Antibody Fv variants against sulfite oxidase

The target is sulfite oxidase from Candidatus Kryptonia, possibly a single domain of it: MPFFIVQHRHESNNCPAKNPELGQMLLKHLASAKDYKIEIKSEGVVDGSHRLFLFVESESRENVENFMKPFSQFGEVEILSASLCESVVERGGC

The starting Fv, numbered sequentially along each chain, is: VH: QVQLVESGAEVKKPGSSVKVSCKASGGSFDTLVLSWVRQAPGRGLEWMGRFILFWDDTNYAQNFPGRVTITADKSTSTVYMELRSLTSDDTAVYYCARQKNFLIMDVWGQGTMVTVSS VL: AIRMTQSPSTLSASVGDRVTITCRASQTINDFLAWYQQKPGKAPKLLIYDATSLQSGVPSRFSGSGSGTEFTLTISSLQPDDFATYYCQQDRSLTAYTFGQGTRLEIK

Co-folded model of the target and the binder:
Amino acid sequence: MPFFIVQHRHESNNCPAKNPELGQMLLKHLASAKDYKIEIKSEGVVDGSHRLFLFVESESRENVENFMKPFSQFGEVEILSASLCESVVERGGC
Amino acid sequence: QVQLVESGAEVKKPGSSVKVSCKASGGSFDTLVLSWVRQAPGRGLEWMGRFILFWDDTNYAQNFPGRVTITADKSTSTVYMELRSLTSDDTAVYYCARQKNFLIMDVWGQGTMVTVSS
Amino acid sequence: AIRMTQSPSTLSASVGDRVTITCRASQTINDFLAWYQQKPGKAPKLLIYDATSLQSGVPSRFSGSGSGTEFTLTISSLQPDDFATYYCQQDRSLTAYTFGQGTRLEIK
């Protein structure tokens, strides 16, 4: 299954965690990943920099784009096709 | 930049319904949250509800129980607000507005005057 | 529902004056408050968000202050273009937004 690294960045004045109701809506959205045919392998926010990283598996980039649409409200979303390190080594190249 | 254009003024009889359109351009429609806000002549602003395009979902204000339906047509980049069972108290200008971060309404349509009279 | 009350209801002032409009919330809304300007026949225009942050393109003579339950909008040097009605709005509740009743600013 294709693997993606996803970054969302927002400015501090647009941080959704600032509003408790909005923060809960976005946590609920993250919990709904299976409805978008997404499996979140790992996720986290970089302390002090307003950047969210997701490591996800999905059959298509389009599913990841649809899943990330709510975060486009608050800032930029970057979706990168990626491989596990083991897969890169096995095929002999990035 | 997102721009919102609403349908033209309407005159309606009590007991009927009205459906106002809001066409969005200049942005990605699927990422929008579009709210409806009304203003009776000489009165303040009243939030009616919204359509959340990226969730294909709605929220409605409690003061319009069962009377408001908000829908979207992604093929035409248009959101609709239907208000049923009209009375003279529903005479107002109806605005659509882009809601940024679910908080502020930073882009507004021009407004649609709806007049309800016998 | 969070009730928003503005004062005064009408304010008359001269060009160059410092003008202050007050908005009170029935319960704490932290800094989840916006200010809008509306001119006759036009849609509202966002001025201030998060109680104190100036929207892009809004003149620097506009400023917001306050937190909790009491908020102010200040125009430091009133201009003729500032004739309008001003509304505050709380966005603490994401499904029950409420607006103040408005303050009509008249230029003498």

All structures and binding effects described here are computed predictions, not measurements.

With heavy-chain W55→H + N101→Y + light-chain S93→K, affinity for the target will probably fall sharply. In the starting design, W55 in CDR-H2 lies against target M25, H29 and P70 and hydrogen-bonds to H29. N101 in CDR-H3 hydrogen-bonds to target N14 and Q73, while S93 only grazes target E21. The candidate cannot be placed reliably, so the cause is uncertain, though both heavy-chain mutations alter well-engaged residues.

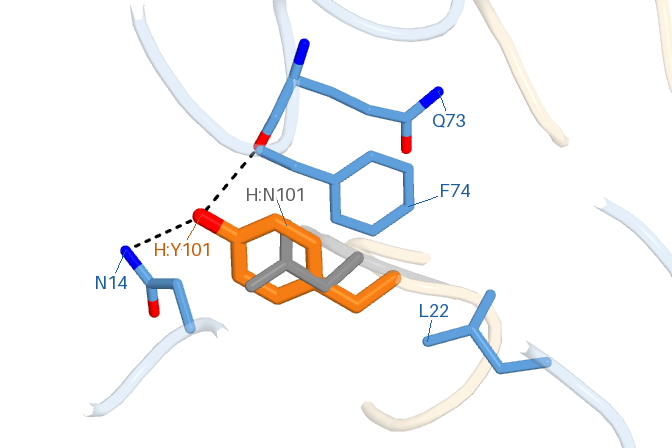
Heavy-chain N101→Y with target N14, L22, Q73 and F74, showing the old side chain in gray, the new one in orange and target residues in blue. Throughout, dashed lines are the polar contacts of just the one model drawn; the description keeps to bonds found in a majority of the models.

The pair heavy-chain W55→F + light-chain F32→Y is predicted to weaken the interaction greatly. Phenylalanine is smaller than tryptophan and lacks the ring NH that can bond to target H29, while tyrosine adds a hydroxyl to a ring resting on target N19. No dependable complex emerges. Both candidates so far remove W55, which suggests that the indole matters, although neither isolates it.

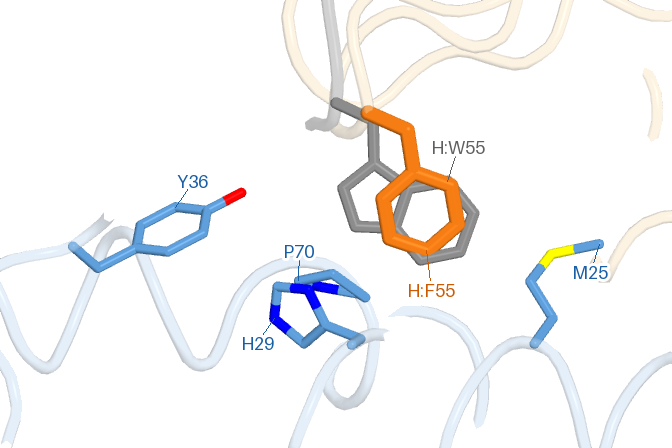
Heavy-chain W55→F beside target M25, H29, Y36 and P70.

For heavy-chain T31→A + F54→W + N101→V, predicted affinity is severely compromised. All three original residues contact target Q73, and T31 and F54 also rest against target K69. A larger ring at position 54 may crowd this helix, and valine offers no side-chain hydrogen bond to target N14, but the binding geometry is too uncertain to confirm either idea.

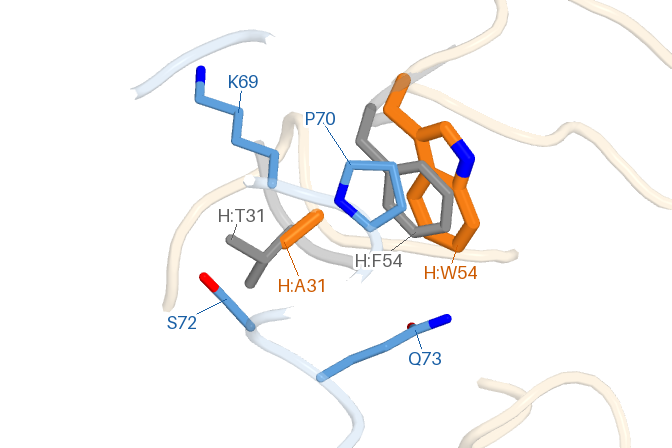
Heavy-chain F54→W + T31→A near target K69, P70, S72 and Q73.

If heavy-chain F54→Y + light-chain L94→F is introduced, affinity is expected to drop steeply. L94 in CDR-L3 fits against target E21 and L22 and makes a backbone hydrogen bond to E21. Both mutations enlarge residues already touching the target, so crowding is plausible, though there is no trustworthy model of the new contacts.

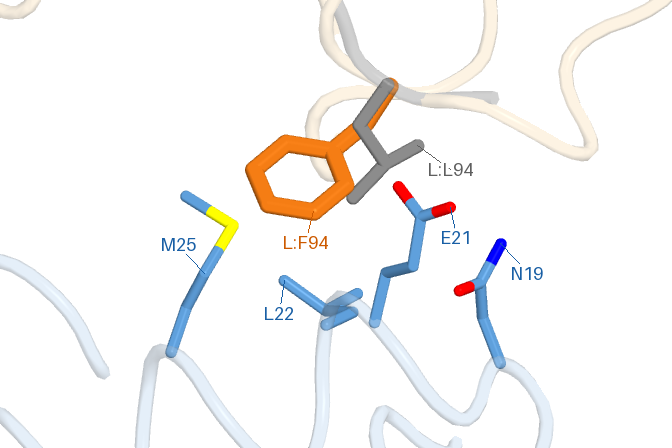
Light-chain L94→F, overlaid on the earlier design's pose, with target N19, E21, L22 and M25.

The main point about heavy-chain F102→E + light-chain F32→N + D50→P is that it greatly weakens the modelled interaction. F102 covers target L22 and M25, a nonpolar patch ill suited to a carboxylate, and proline cannot keep the salt bridge from D50 to target K18. Either change could explain why the candidate finds no well-defined position.

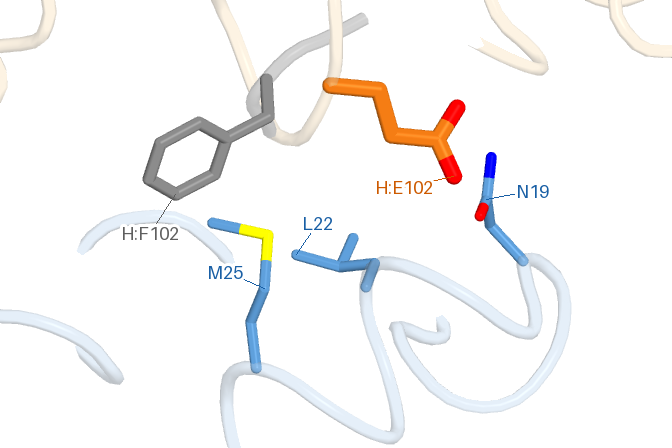
Heavy-chain F102→E, superimposed on the earlier design's pose, with target N19, L22 and M25.

Computed affinity for heavy-chain F102→G + light-chain D50→E + R92→Y is heavily compromised. Glycine removes the ring covering target L22 and M25, glutamate lengthens the acidic partner of target K18, and tyrosine gives up the charge that pairs with target E21. The resulting contacts are unresolved, and the starting design remains the current lead.

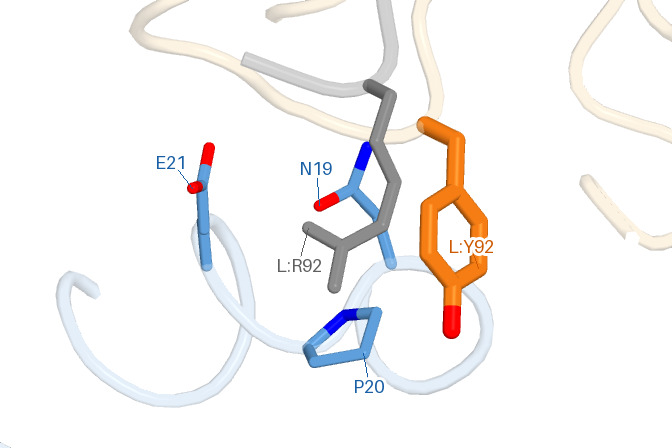
Light-chain R92→Y alongside target N19, P20 and E21.

With heavy-chain Q99→L + light-chain D91→Y + A96→S, affinity is predicted to increase. D91 only brushes target N19, whereas Y91 forms a backbone hydrogen bond to it. Position 99 stays marginal to target Q73, and position 96 has no lasting contact. Elsewhere, heavy-chain F102 gains target F74 and light-chain R92 gains target P20, while heavy-chain F54 loses target K69. The loops may settle more favorably, but no single mutation can be credited. All three are carried into the current lead.

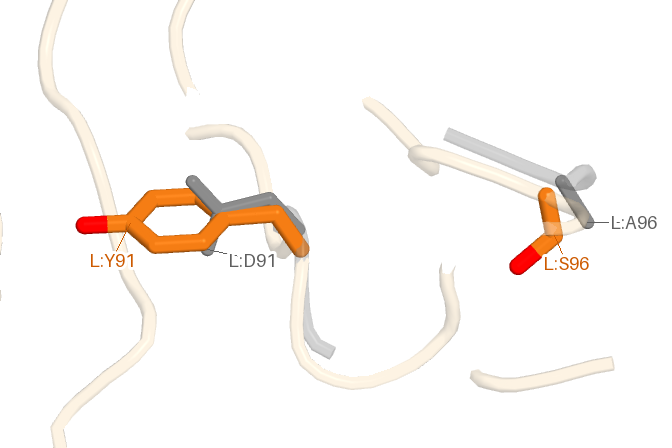
Light-chain D91→Y + A96→S, with no target residue near enough to be drawn.

The pair light-chain Y49→D + R92→G leaves the predicted interaction about as strong as before. Framework position 49 loses a faint contact with target N13, and glycine gives up both packing against target P20 and the salt bridge to E21. Light-chain F32 picks up target P20, while heavy-chain F102 loses target F74. The salt bridge appears dispensable, perhaps because water competes for these charges. Neither mutation is kept.

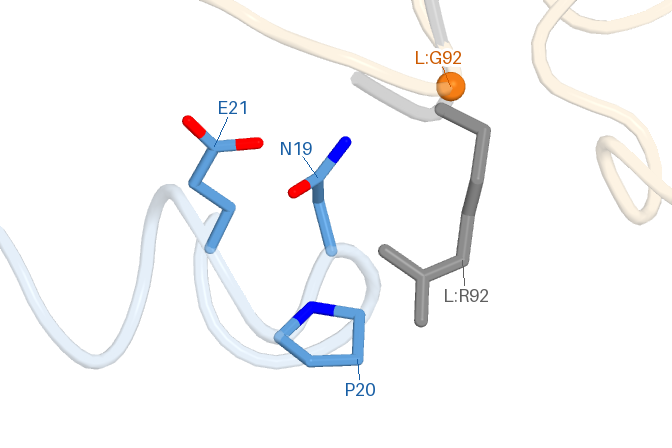
Light-chain R92→G with target N19, P20 and E21.

For heavy-chain W55→H + F102→V, expected affinity is severely compromised. In the current lead, W55 covers target M25, H29 and P70, and F102 covers target L22, M25, Q73 and F74. Smaller side chains probably leave this largely nonpolar surface underfilled, although the candidate yields no reliable structure. It is set aside.

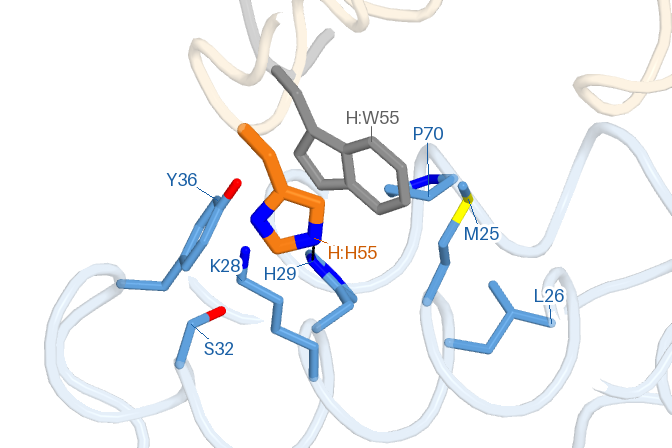
Heavy-chain W55→H among target M25, L26, K28, H29, S32, Y36 and P70.

Given light-chain F32→N + T95→S, affinity will probably rise. Asparagine only skims target K18 and N19, where phenylalanine packs, and position 95 remains peripheral to target E21. Heavy-chain L103 now meets target N19, and light-chain R92 loses its salt bridge to target E21. The smaller polar residue at position 32 may let CDR-H3 approach, but the contacts do not clearly explain the gain. This candidate becomes the current lead.

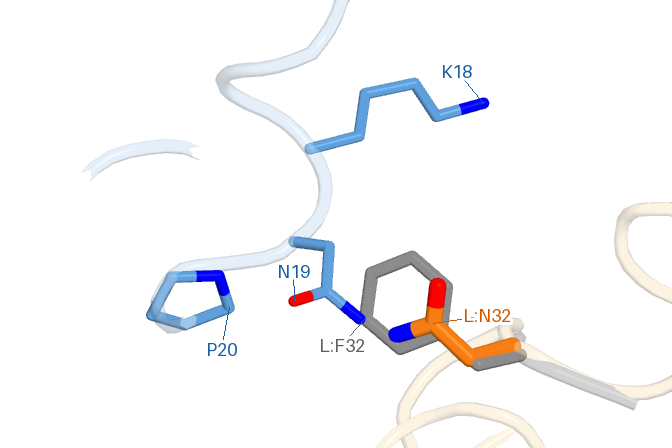
Light-chain F32→N next to target K18, N19 and P20.

The thing to know about heavy-chain T31→I + light-chain R92→I is that it strengthens the predicted interaction. Position 31 trades a backbone hydrogen bond to target Q73 for packing against K69 and Q73, whose methylene groups plausibly suit isoleucine. I92 sits only loosely near target N19, P20 and E21. Heavy-chain F54 gains target H29 and Y36 and loses Q73, and light-chain D31 loses a salt bridge to target K18. Added nonpolar packing may outweigh the polar losses. Both mutations join the current lead.

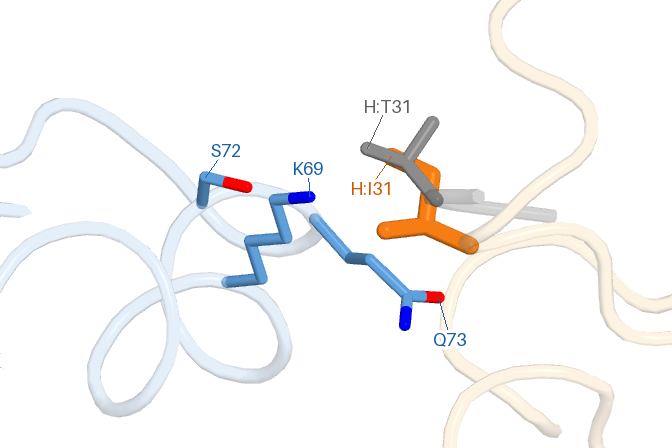
Heavy-chain T31→I beside target K69, S72 and Q73.

Modelled affinity for light-chain N32→F + I92→Y + L94→I is compromised. In the current lead N32 hydrogen-bonds to target N19, and phenylalanine replaces that bond with packing against K18 and N19. Y92 adds a backbone hydrogen bond to target N19, and I94 keeps the partners of leucine. These contacts offer no clear reason for the decline, and the candidate is dropped.

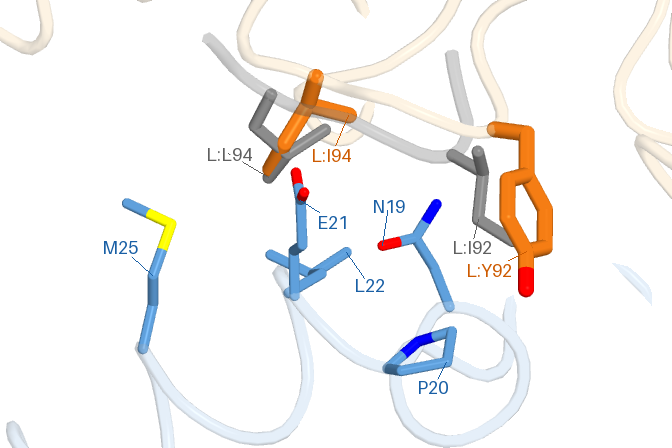
Light-chain L94→I + I92→Y with target N19, P20, E21, L22 and M25.

With only light-chain I92→Y + L94→I, affinity is again expected to fall below that of the current lead, so the loss does not require N32→F. Y92 makes a backbone hydrogen bond to target N19 and lies against P20, while I94 holds target E21 but exchanges L22 for M25. A β-branched residue may fit position 94 less well, or tyrosine may strain the loop, but the two effects cannot be separated. The pair is not retained.

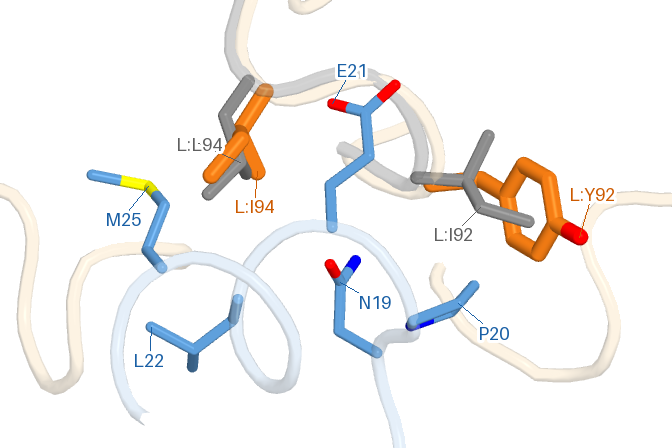
Light-chain L94→I + I92→Y near target N19, P20, E21, L22 and M25.

The pair light-chain S93→G + S95→F is predicted to weaken the interaction greatly. Both serines lie at the fringe of target E21. G93 stays there, F95 presses against E21, and light-chain L94 gains target M25, so lost contacts do not account for the result. Glycine may loosen CDR-L3, or the ring may shield the target carboxylate from water. The current lead stands.

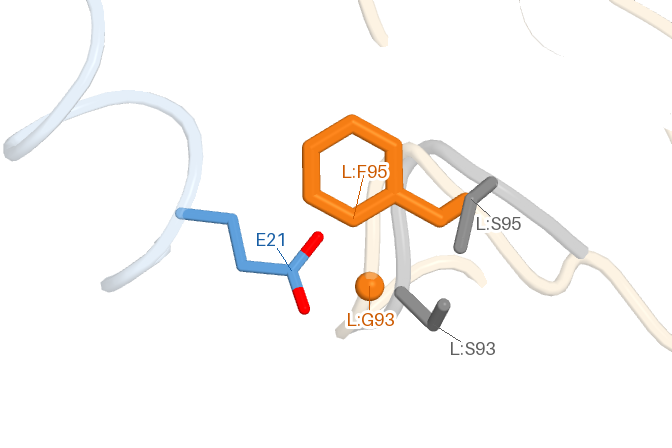
Light-chain S95→F + S93→G beside target E21.

For heavy-chain F54→N + F102→H + light-chain L94→I, predicted affinity is heavily compromised. F54 spans target H29, Y36, N66, K69 and P70, whereas asparagine reaches only K69. H102 keeps the partners of phenylalanine and adds a hydrogen bond to target Q73, and I94 again swaps target L22 for M25. Heavy-chain D30 loses its salt bridge to target K69, I31 its packing there, and W55 its hydrogen bond to target H29. Removing the ring at position 54 is a plausible cause, though it is not isolated.

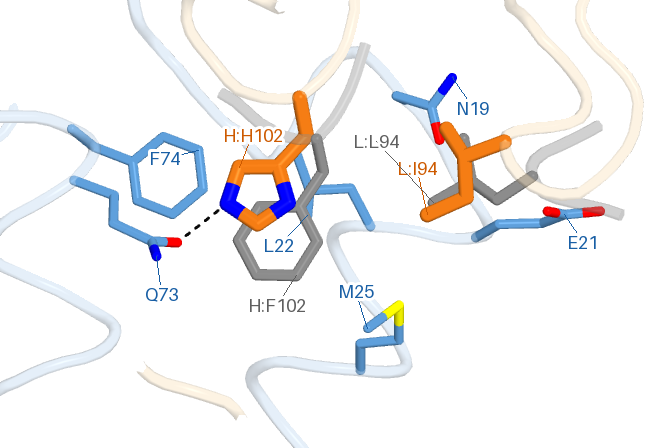
Heavy-chain F102→H + light-chain L94→I with target N19, E21, L22, M25, Q73 and F74.

The best design overall is the eleventh candidate, which is predicted to bind far better than the start and has a confidently modelled interface. It carries heavy-chain T31→I + Q99→L and light-chain F32→N + D91→Y + R92→I + T95→S + A96→S.

Its sequence is: VH: QVQLVESGAEVKKPGSSVKVSCKASGGSFDILVLSWVRQAPGRGLEWMGRFILFWDDTNYAQNFPGRVTITADKSTSTVYMELRSLTSDDTAVYYCARLKNFLIMDVWGQGTMVTVSS VL: AIRMTQSPSTLSASVGDRVTITCRASQTINDNLAWYQQKPGKAPKLLIYDATSLQSGVPSRFSGSGSGTEFTLTISSLQPDDFATYYCQQYISLSSYTFGQGTRLEIK

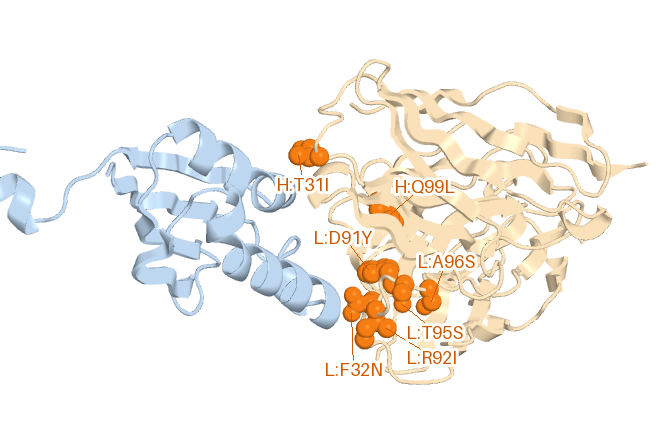
The final complex, with the target in pale blue, the binder in pale orange and side chains that differ from the start as orange spheres.

The predictions favor a binder that covers the target's helices with aromatic heavy-chain residues: F54 against target H29, Y36, N66, K69 and P70, W55 against target M25, H29 and P70, and F102 against target L22, Q73 and F74. Aliphatic residues extend this patch, with heavy-chain I31 on target K69 and Q73, heavy-chain L103 on target N19 and L22, and light-chain L94 on target E21 and L22. Around it, acidic heavy-chain D30 and light-chain D50 pair with target K69 and K18, respectively. Heavy-chain N101 hydrogen-bonds to target N14, and light-chain N32 and Y91 to target N19, the latter through a backbone bond.

A salt bridge from light-chain position 92 to target E21 appears unnecessary. The predictions disfavor every candidate that replaces heavy-chain F54, W55, N101 or F102, even where one aromatic ring substitutes for another, as well as the light-chain pairs I92→Y + L94→I and S93→G + S95→F. Because each candidate combines mutations, these preferences are firmer for the combinations than for any single position.